Reshaping a minibinder against an Alcanivorax DUF2147 protein

The surface that the binder covers is mostly a sheet of strands, where nonpolar side chains lie among polar and charged ones, bordered by loops and a short terminal helix. It belongs to a DUF2147 domain-containing protein from Alcanivorax, and the binder is an 89-residue minibinder with three helices. All structures here are computer models, and every effect on binding is predicted from them rather than measured.

Target sequence: MIKMAPLFSLLLIPFHVMADGLTGLWVGYYSYSESSRVPMSMVIQSNGEEFFGQMIEPQTRGENIEVGRPSAVVGDINEYSVIFDKTYYSDLESLQPFKLKEGARSVNYMLDLSADSNTMTGSWYIGNISGGAVFKRVTPGSVDSLR

Starting binder: MSLEEKIRAIVEELKEAYKELAKILGDEEFLEFSEEDIDEAVKKGLKFVEENKDDDDDDDDLLFFLVMFVFTYIFYTNDQKKKKKKKKK

Modelled complex:
């Protein structure tokens, strides 16, 4: 069973817009190559310069398409420089079907925040392996429907 | 409103987020969001949440997780369709 309760409970971020840095729902892609993109979504709660959250990405088993277990996001922002680590919660399953080396359970993201603070663009790193990443903040138009 | 009713009410915003990302990526290829793909994503998302929720999780936390699930599933499904159409060209 997935033990998501601590981070699940910590995701008390309403879709109401609170201008606390990176707070909100973000969607995006990371890539290994131009033809190999992996979509993902992420919810962030920020106190201004520090933030934490959860990220979800797909997990493929043969021909079946599934969504993997959430991973933890912890990072900070300095001006327009955004840095966070994504850490996978479980040793049993990963969105990395090729099973990263055991020491590589974290992915470091280094991103630039756009002037309007709604787009992050940059790179992910696992040691000397890297690729591109982009995220867009989702405007929550139906937050009232959550009541 | 049930969790299902809530997620279906915001699906249109999820579609718009996908379109905005495609624009940012300079993606000019054909995009499709079928009703069947949406129904499948919602169905799988609800099942995943039910099987993995904790007694301490409240409905708002589950809704946020469900939104992330549905968005990721729809994106992945659509991205695979685009790759197939790109290769045929």
């Amino acid at each position: 069973m997935i033990k998501m309760a601590p981070l699940f409970s910590l995701l008390l971020i309403p879709f109401h817009v609170m201008a606390d840095g990176l707070t909100g729902l973000w969607v995006g892609y990371y890539s290994y190559s131009e033809s190999s993109r992996v979509p993902m979504s992420m919810v962030i709660q920020s106190n201004g310069e520090e933030f934490f959250g959860q990220m979800i990405e797909p997990q493929t088993r043969g021909e079946n398409i599934e969504v993997g277990r959430p991973s933890a996001v912890v990072g900070d922002i300095n001006e327009y420089s955004v840095i966070f680590d994504k850490t996978y919660y479980s040793d049993l399953e990963s969105l990395q079907p090729f099973k990263l080396k055991e020491g590589a359970r974290s992915v470091n993201y280094m991103l630039d925040l756009s002037a309007d603070s709604n787009t992050m663009t940059g790179s992910w790193y696992i040691g000397n392996i890297s690729g591109g990443a982009v995220f867009k903040r989702v405007t929550p138009g139906s937050v009232d429907s959550l009541r | 409103m049930s969790l299902e009713e809530k997620i279906r009410a915001i699906v249109e915003e999820l579609k718009e987020a996908y379109k905005e990302l495609a624009k940012i990526l300079g993606d000019e290829e054909f995009l499709e969001f079928s009703e069947e793909d949406i129904d499948e994503a919602v169905k799988k998302g609800l099942k995943f949440v039910e099987e993995n929720k904790d007694d301490d999780d409240d409905d708002d936390d589950l809704l946020f997780f469900l939104v992330m699930f549905v968005f990721t599933y729809i994106f992945y499904t659509n991205d695979q369709k685009k790759k197939k159409k790109k290769k045929k060209k």

Each design adds mutations to the running best, initially the starting binder, and is compared with it.

What does I10Y/L62F do? Binder Ile10, in helix 1, grazes target Phe15 and Ser142, while Leu62, in helix 3, has no lasting contact.

Result: The ranking hardly moves, and neither mutation is kept. Tyr10 rests on target Pro140 and Phe62 finds no steady partner. Losses elsewhere, including binder Glu13's hydrogen bond, may offset the gain.

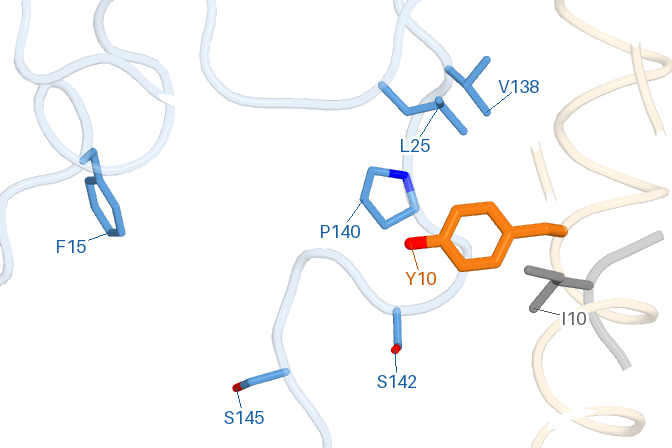
I10Y near target Pro140 and Ser142, with the old side chain gray, the new one orange and target residues blue. Throughout, dashed lines are the polar contacts of just the one model drawn; the description keeps to bonds found in a majority of the models.

How does E13K/F69M compare? Binder Glu13, in helix 1, hydrogen bonds to the backbone of target Gly141, and Phe69, in helix 3, lies against target Val67.

Result: Predicted binding is far weaker, and the binder cannot be placed reliably. Reversing the charge or losing the ring could each be responsible.

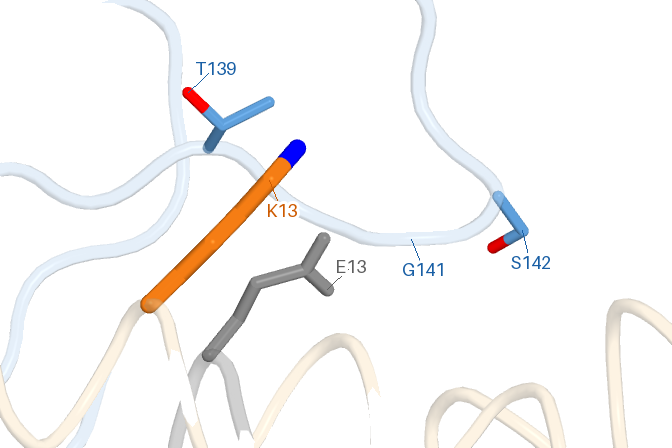
E13K beside target Thr139, Gly141 and Ser142.

What follows from D79Q? Binder Asp79, in helix 3, only brushes target Tyr29 and Arg37.

Result: This design ranks far lower, with an uncertain pose. Such light contacts explain little, though a negative charge near the arginine may matter.

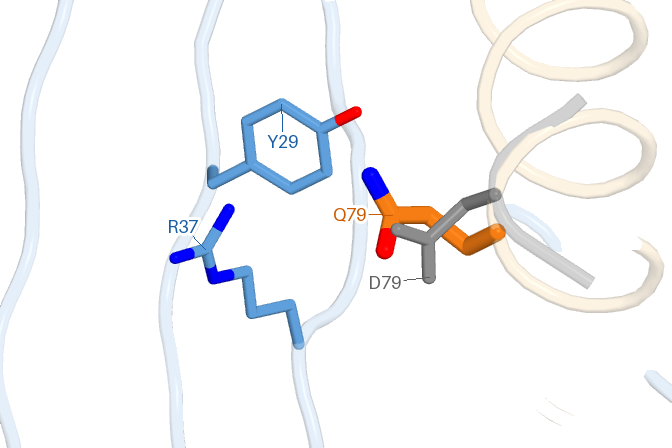
D79Q, laid onto the earlier pose, with target Tyr29 and Arg37.

What about A17V? Binder Ala17, in helix 1, sits just within reach of target Val27 and Val138.

Result: It ranks lower, and no dependable pose emerges. Branched valine may crowd this spot, and it generally suits helices less well than alanine.

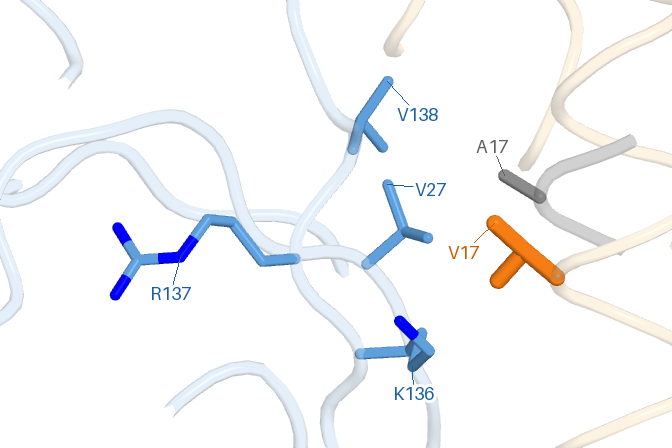
A17V near target Val27 and Val138.

How does A9Q/M68I fare? Binder Ala9, in helix 1, skims target Ser145. Met68, in helix 3, spreads over target Ser41, Met42, Val43 and Ile56, and its backbone hydrogen bonds to Ser41.

Result: The design is predicted to bind much more weakly, and its placement is doubtful. Stiff isoleucine may not follow the sheet as flexible methionine does, but Gln9 could also contribute.

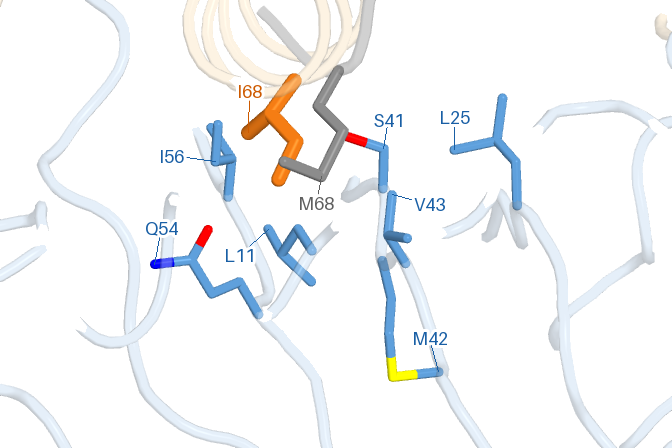
M68I, laid onto the earlier pose, with target Ser41, Met42, Val43 and Ile56.

What is the effect of D58P/F71Y? Binder Asp58, in a loop, has no regular partner, and Phe71, in helix 3, rests on target Val27.

Result: Predicted binding is about the same, so the starting binder stays. Pro58 meets target Leu12. Tyr71 keeps Val27, adds Gly28 and Met40, and hydrogen bonds to the Gly28 backbone. The hydroxyl seems to fit, though contacts lost from helix 1 may cancel any benefit.

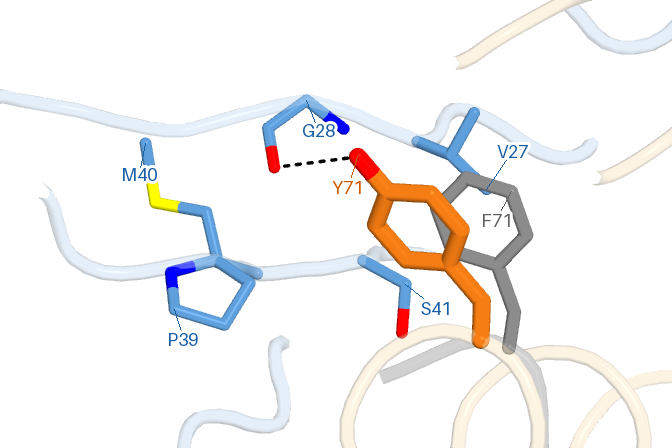
F71Y with target Val27, Gly28 and Met40.

What happens with E13D, which shortens the binder side chain that bonds to the backbone of target Gly141?

Result: It ranks higher and becomes the running best. Asp13 lies against target Val138 and hydrogen bonds to Ser142. The shorter acid may fit this loop more closely while keeping the charge.

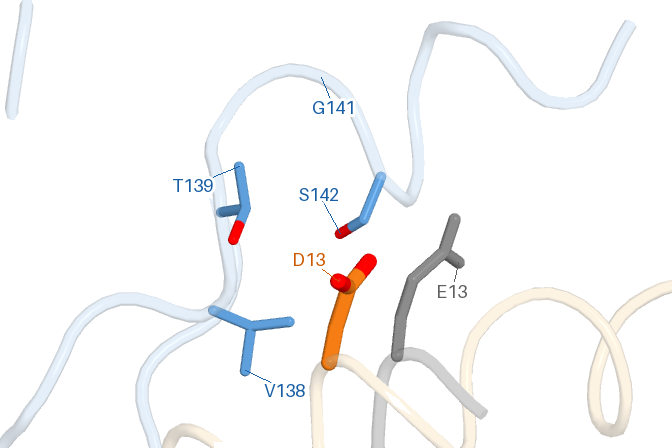
E13D with target Val138, Gly141 and Ser142.

What does I10R do? In the running best, binder Ile10 leans on target Ser142.

Result: Predicted binding is much weaker. Arg10 finds no stable partner, the pose shifts, and binder Phe48 leaves target Glu66 and Val67. Losing a compact nonpolar contact may unsettle this arrangement.

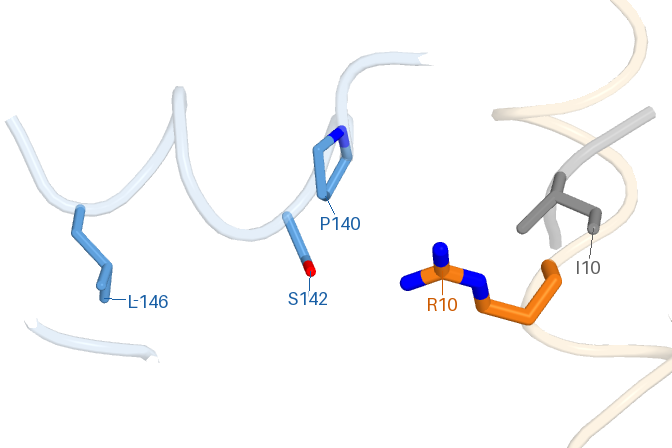
I10R near target Pro140, Ser142 and Leu146.

And F71L? Binder Phe71 now covers target Val27 and Pro39.

Result: The design ranks far lower and has no trustworthy pose. Since tyrosine is tolerated in an earlier design, this stretch of sheet probably needs a broad aromatic ring.

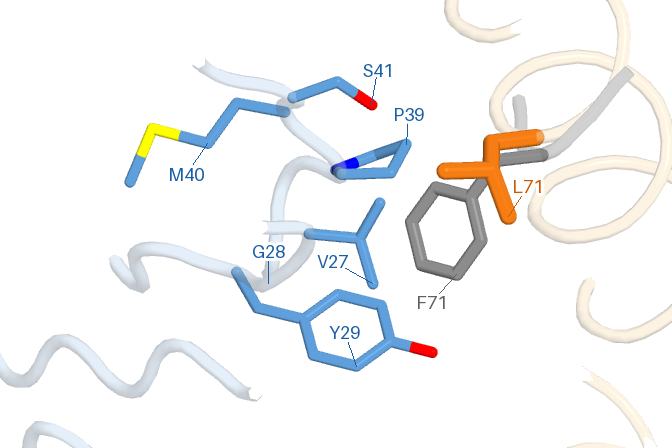
F71L, laid onto the earlier pose, with target Val27 and Pro39.

Where does F48Y/F75M rank? Binder Phe48, in helix 2, touches target Glu66 and Val67. Phe75, in helix 3, touches target Tyr29, Arg37 and Pro39.

Result: It ranks higher, and both mutations are carried forward. Tyr48 holds no steady contact in this model, while Met75 sits on target Val27, Tyr29 and Pro39. The pose shifts, bringing binder Leu14 onto target Val27 and Asp13 to target Pro140 and Gly141. Flexible methionine may let the helices settle, but neither mutation is tested alone.

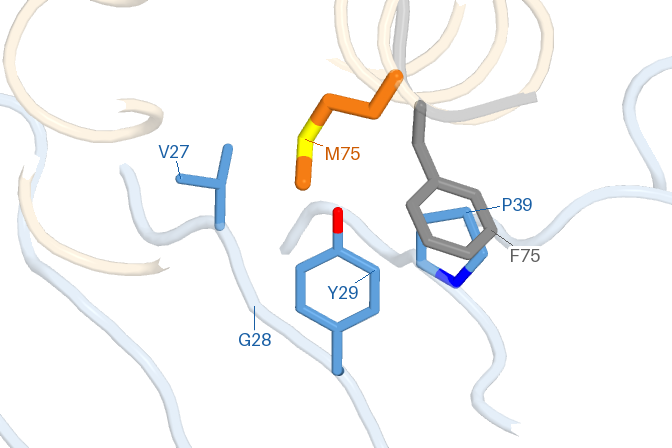
F75M with target Val27, Tyr29 and Pro39, the old binder laid onto the new pose.

What comes of V67H? Binder Val67, in helix 3, presses against target Leu25.

Result: The design is predicted to bind more weakly. His67 still reaches that leucine, but binder Phe64 loses target Val43. A larger, polar ring probably suits this greasy patch poorly.

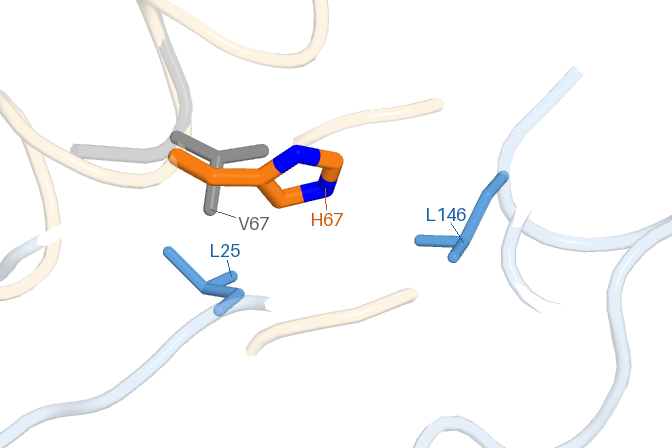
V67H with target Leu25 and Leu146, the old binder laid onto the new pose.

How does K6R compare? Binder Lys6, in helix 1, makes no persistent contact in the running best.

Result: The ranking is essentially unchanged, and Lys6 stays. Arg6 only grazes target Leu146, so exchanging positive side chains at this edge seems to matter little.

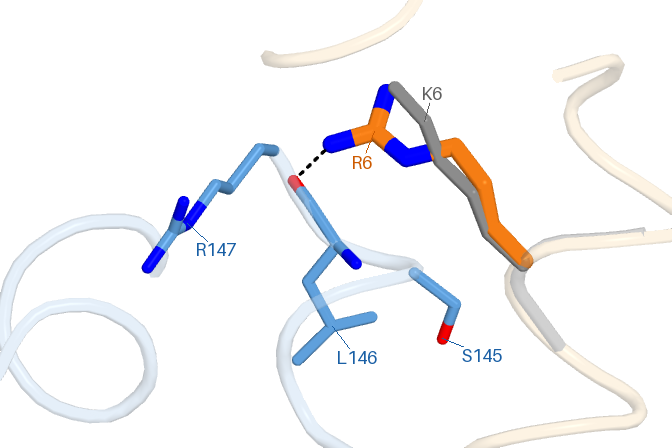
K6R near target Leu146, the old binder laid onto the new pose.

What is the effect of D27V? Binder Asp27, in the loop after helix 1, forms a salt bridge with target Arg37.

Result: Predicted binding is far weaker. Val27 of the binder hardly reaches the arginine and cannot pair with its charge. The pose shifts and contacts are lost on helices 1 and 3, suggesting that the bridge helps position the whole binder.

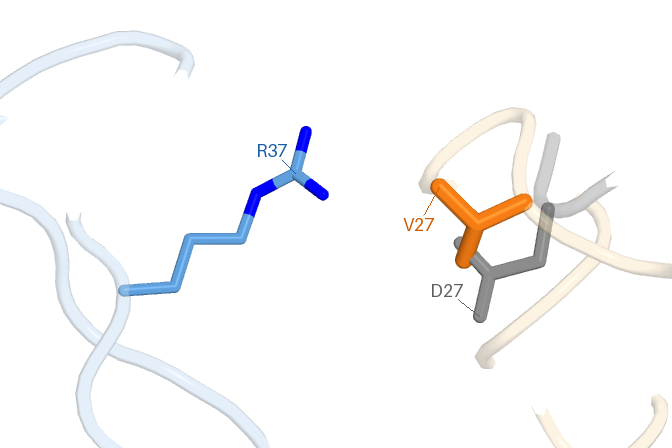
D27V beside target Arg37.

What about I10R/F65L? Binder Ile10 now has no regular partner, and Phe65, in helix 3, lies on target Gln54 and Pro70.

Result: This design is predicted to bind more tightly and becomes the running best. Arg10 rests on target Leu146, while Leu65 only brushes target Ile56 and Pro70. Binder Asp79 loses a salt bridge to target Arg37. I10R alone ranks far lower in the earlier background, so its effect may depend on the pose, or Leu65 may supply the gain.

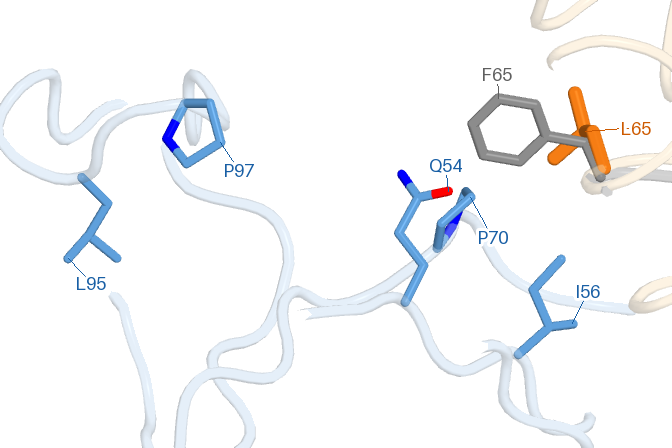
F65L with target Gln54, Ile56 and Pro70.

How does L14I/L31Q fare? Binder Leu14, in helix 1, contacts target Val27, whereas Leu31, in a loop, has no consistent partner.

Result: It ranks much lower. Neither new residue holds a contact, and binder Phe71 slips off target Leu25 and Val138. The change at position 14 is the likelier cause, since it removes a direct contact.

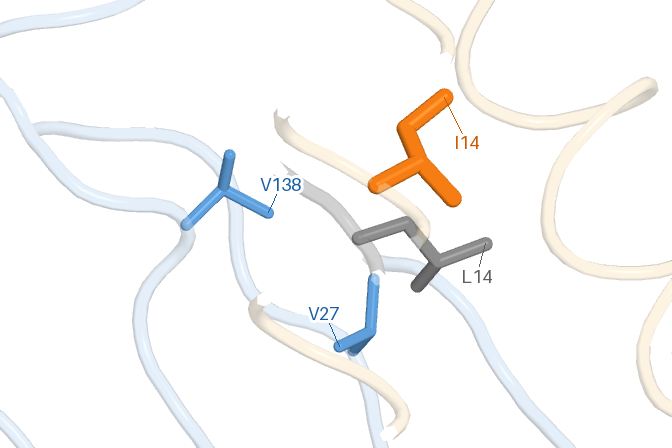
L14I, from the paired design, with target Val27 and Val138.

What does L14I do alone to the binder leucine that touches target Val27?

Result: Predicted binding is again far weaker, so this mutation suffices for a large loss. Ile14 misses Val27, binder Ala17 loses target Val138, and Phe71 slips as before. Branching nearer the backbone apparently costs reach and disturbs neighboring packing.

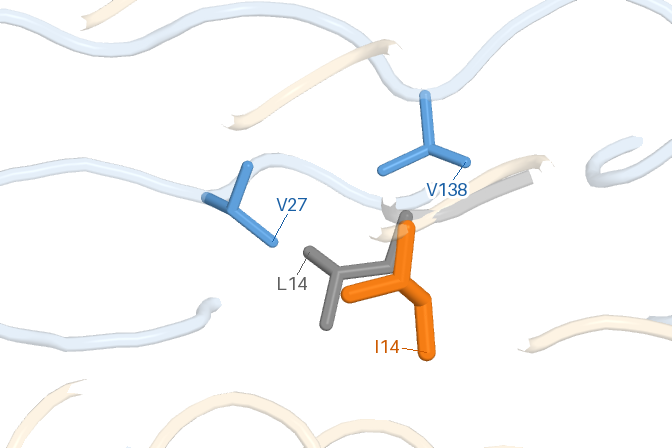
L14I alone, with target Val27 and Val138.

What follows from L14I/F64D? Besides binder Leu14 on target Val27, this replaces Phe64, in helix 3, which spans target Val43 and Leu146.

Result: The design ranks far lower. Ile14 again loses its contact, and Asp64 keeps only Val43. A charge on that nonpolar patch is plausibly unfavorable, but L14I already causes a large drop by itself.

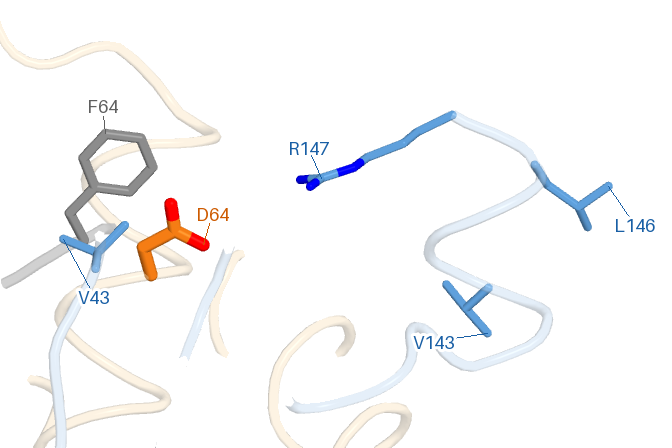
F64D with target Val43 and Leu146.

Where does E20Q/L65Q rank? Binder Glu20, in helix 1, lies along target Lys136 and forms a salt bridge with it. Leu65 lightly touches target Ile56 and Pro70.

Result: It ranks lower and is not kept. Gln20 stays against the lysine with a hydrogen bond replacing the bridge, and Gln65 has no lasting contact. Either the lost charge or the lost nonpolar side chain could explain the drop.

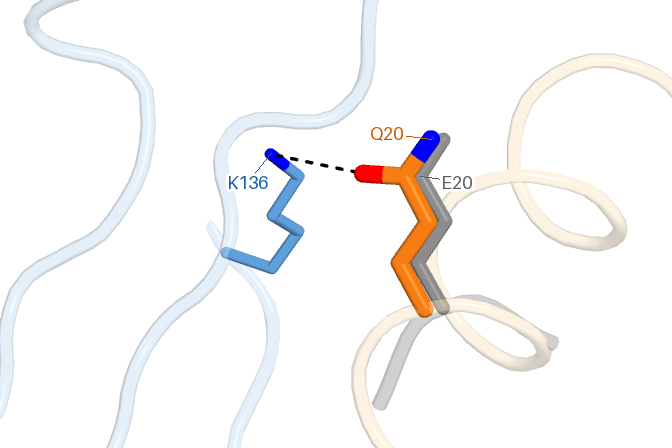
E20Q beside target Lys136.

The best design overall carries I10R/E13D/F48Y/F65L/F75M. It ranks far higher than the starting binder, and its interface is modelled with confidence.

Final binder: MSLEEKIRARVEDLKEAYKELAKILGDEEFLEFSEEDIDEAVKKGLKYVEENKDDDDDDDDLLFLLVMFVFTYIMYTNDQKKKKKKKKK

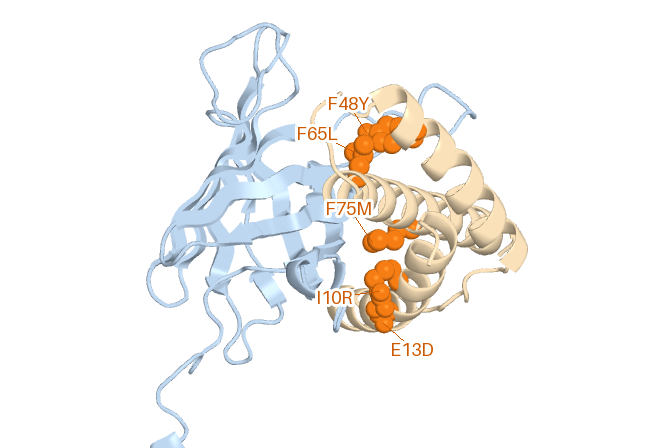
The final complex, target pale blue and binder pale orange, with side chains that differ from the start as orange spheres.

The predictions favor close-fitting nonpolar side chains across this target's sheet. Around target Val27, that means leucine at binder position 14, an aromatic ring at 71 and, nearby, small alanine at 17. Binder Leu21 and Met75 extend this packing to target Tyr29, while Phe64, Val67 and Met68 cover the area around target Leu25 and Val43. Binder Thr72 and Tyr76, never varied, add hydrogen bonds to target Ser41 and Thr60. In the final model, binder Tyr48 also reaches target Ile56 and the Gly68 backbone.

At the edges, the predictions favor acids: binder Asp27 and Asp79 toward target Arg37 and Tyr29, short Asp13 by the target's Pro140 loop and, less certainly, Glu20 against target Lys136. They disfavor neutralizing those charges, branching close to the backbone at binder positions 14 and 17, leucine at 71 and histidine at 67. Arg10 and Leu65 are supported only as a pair, and only alongside the other retained mutations.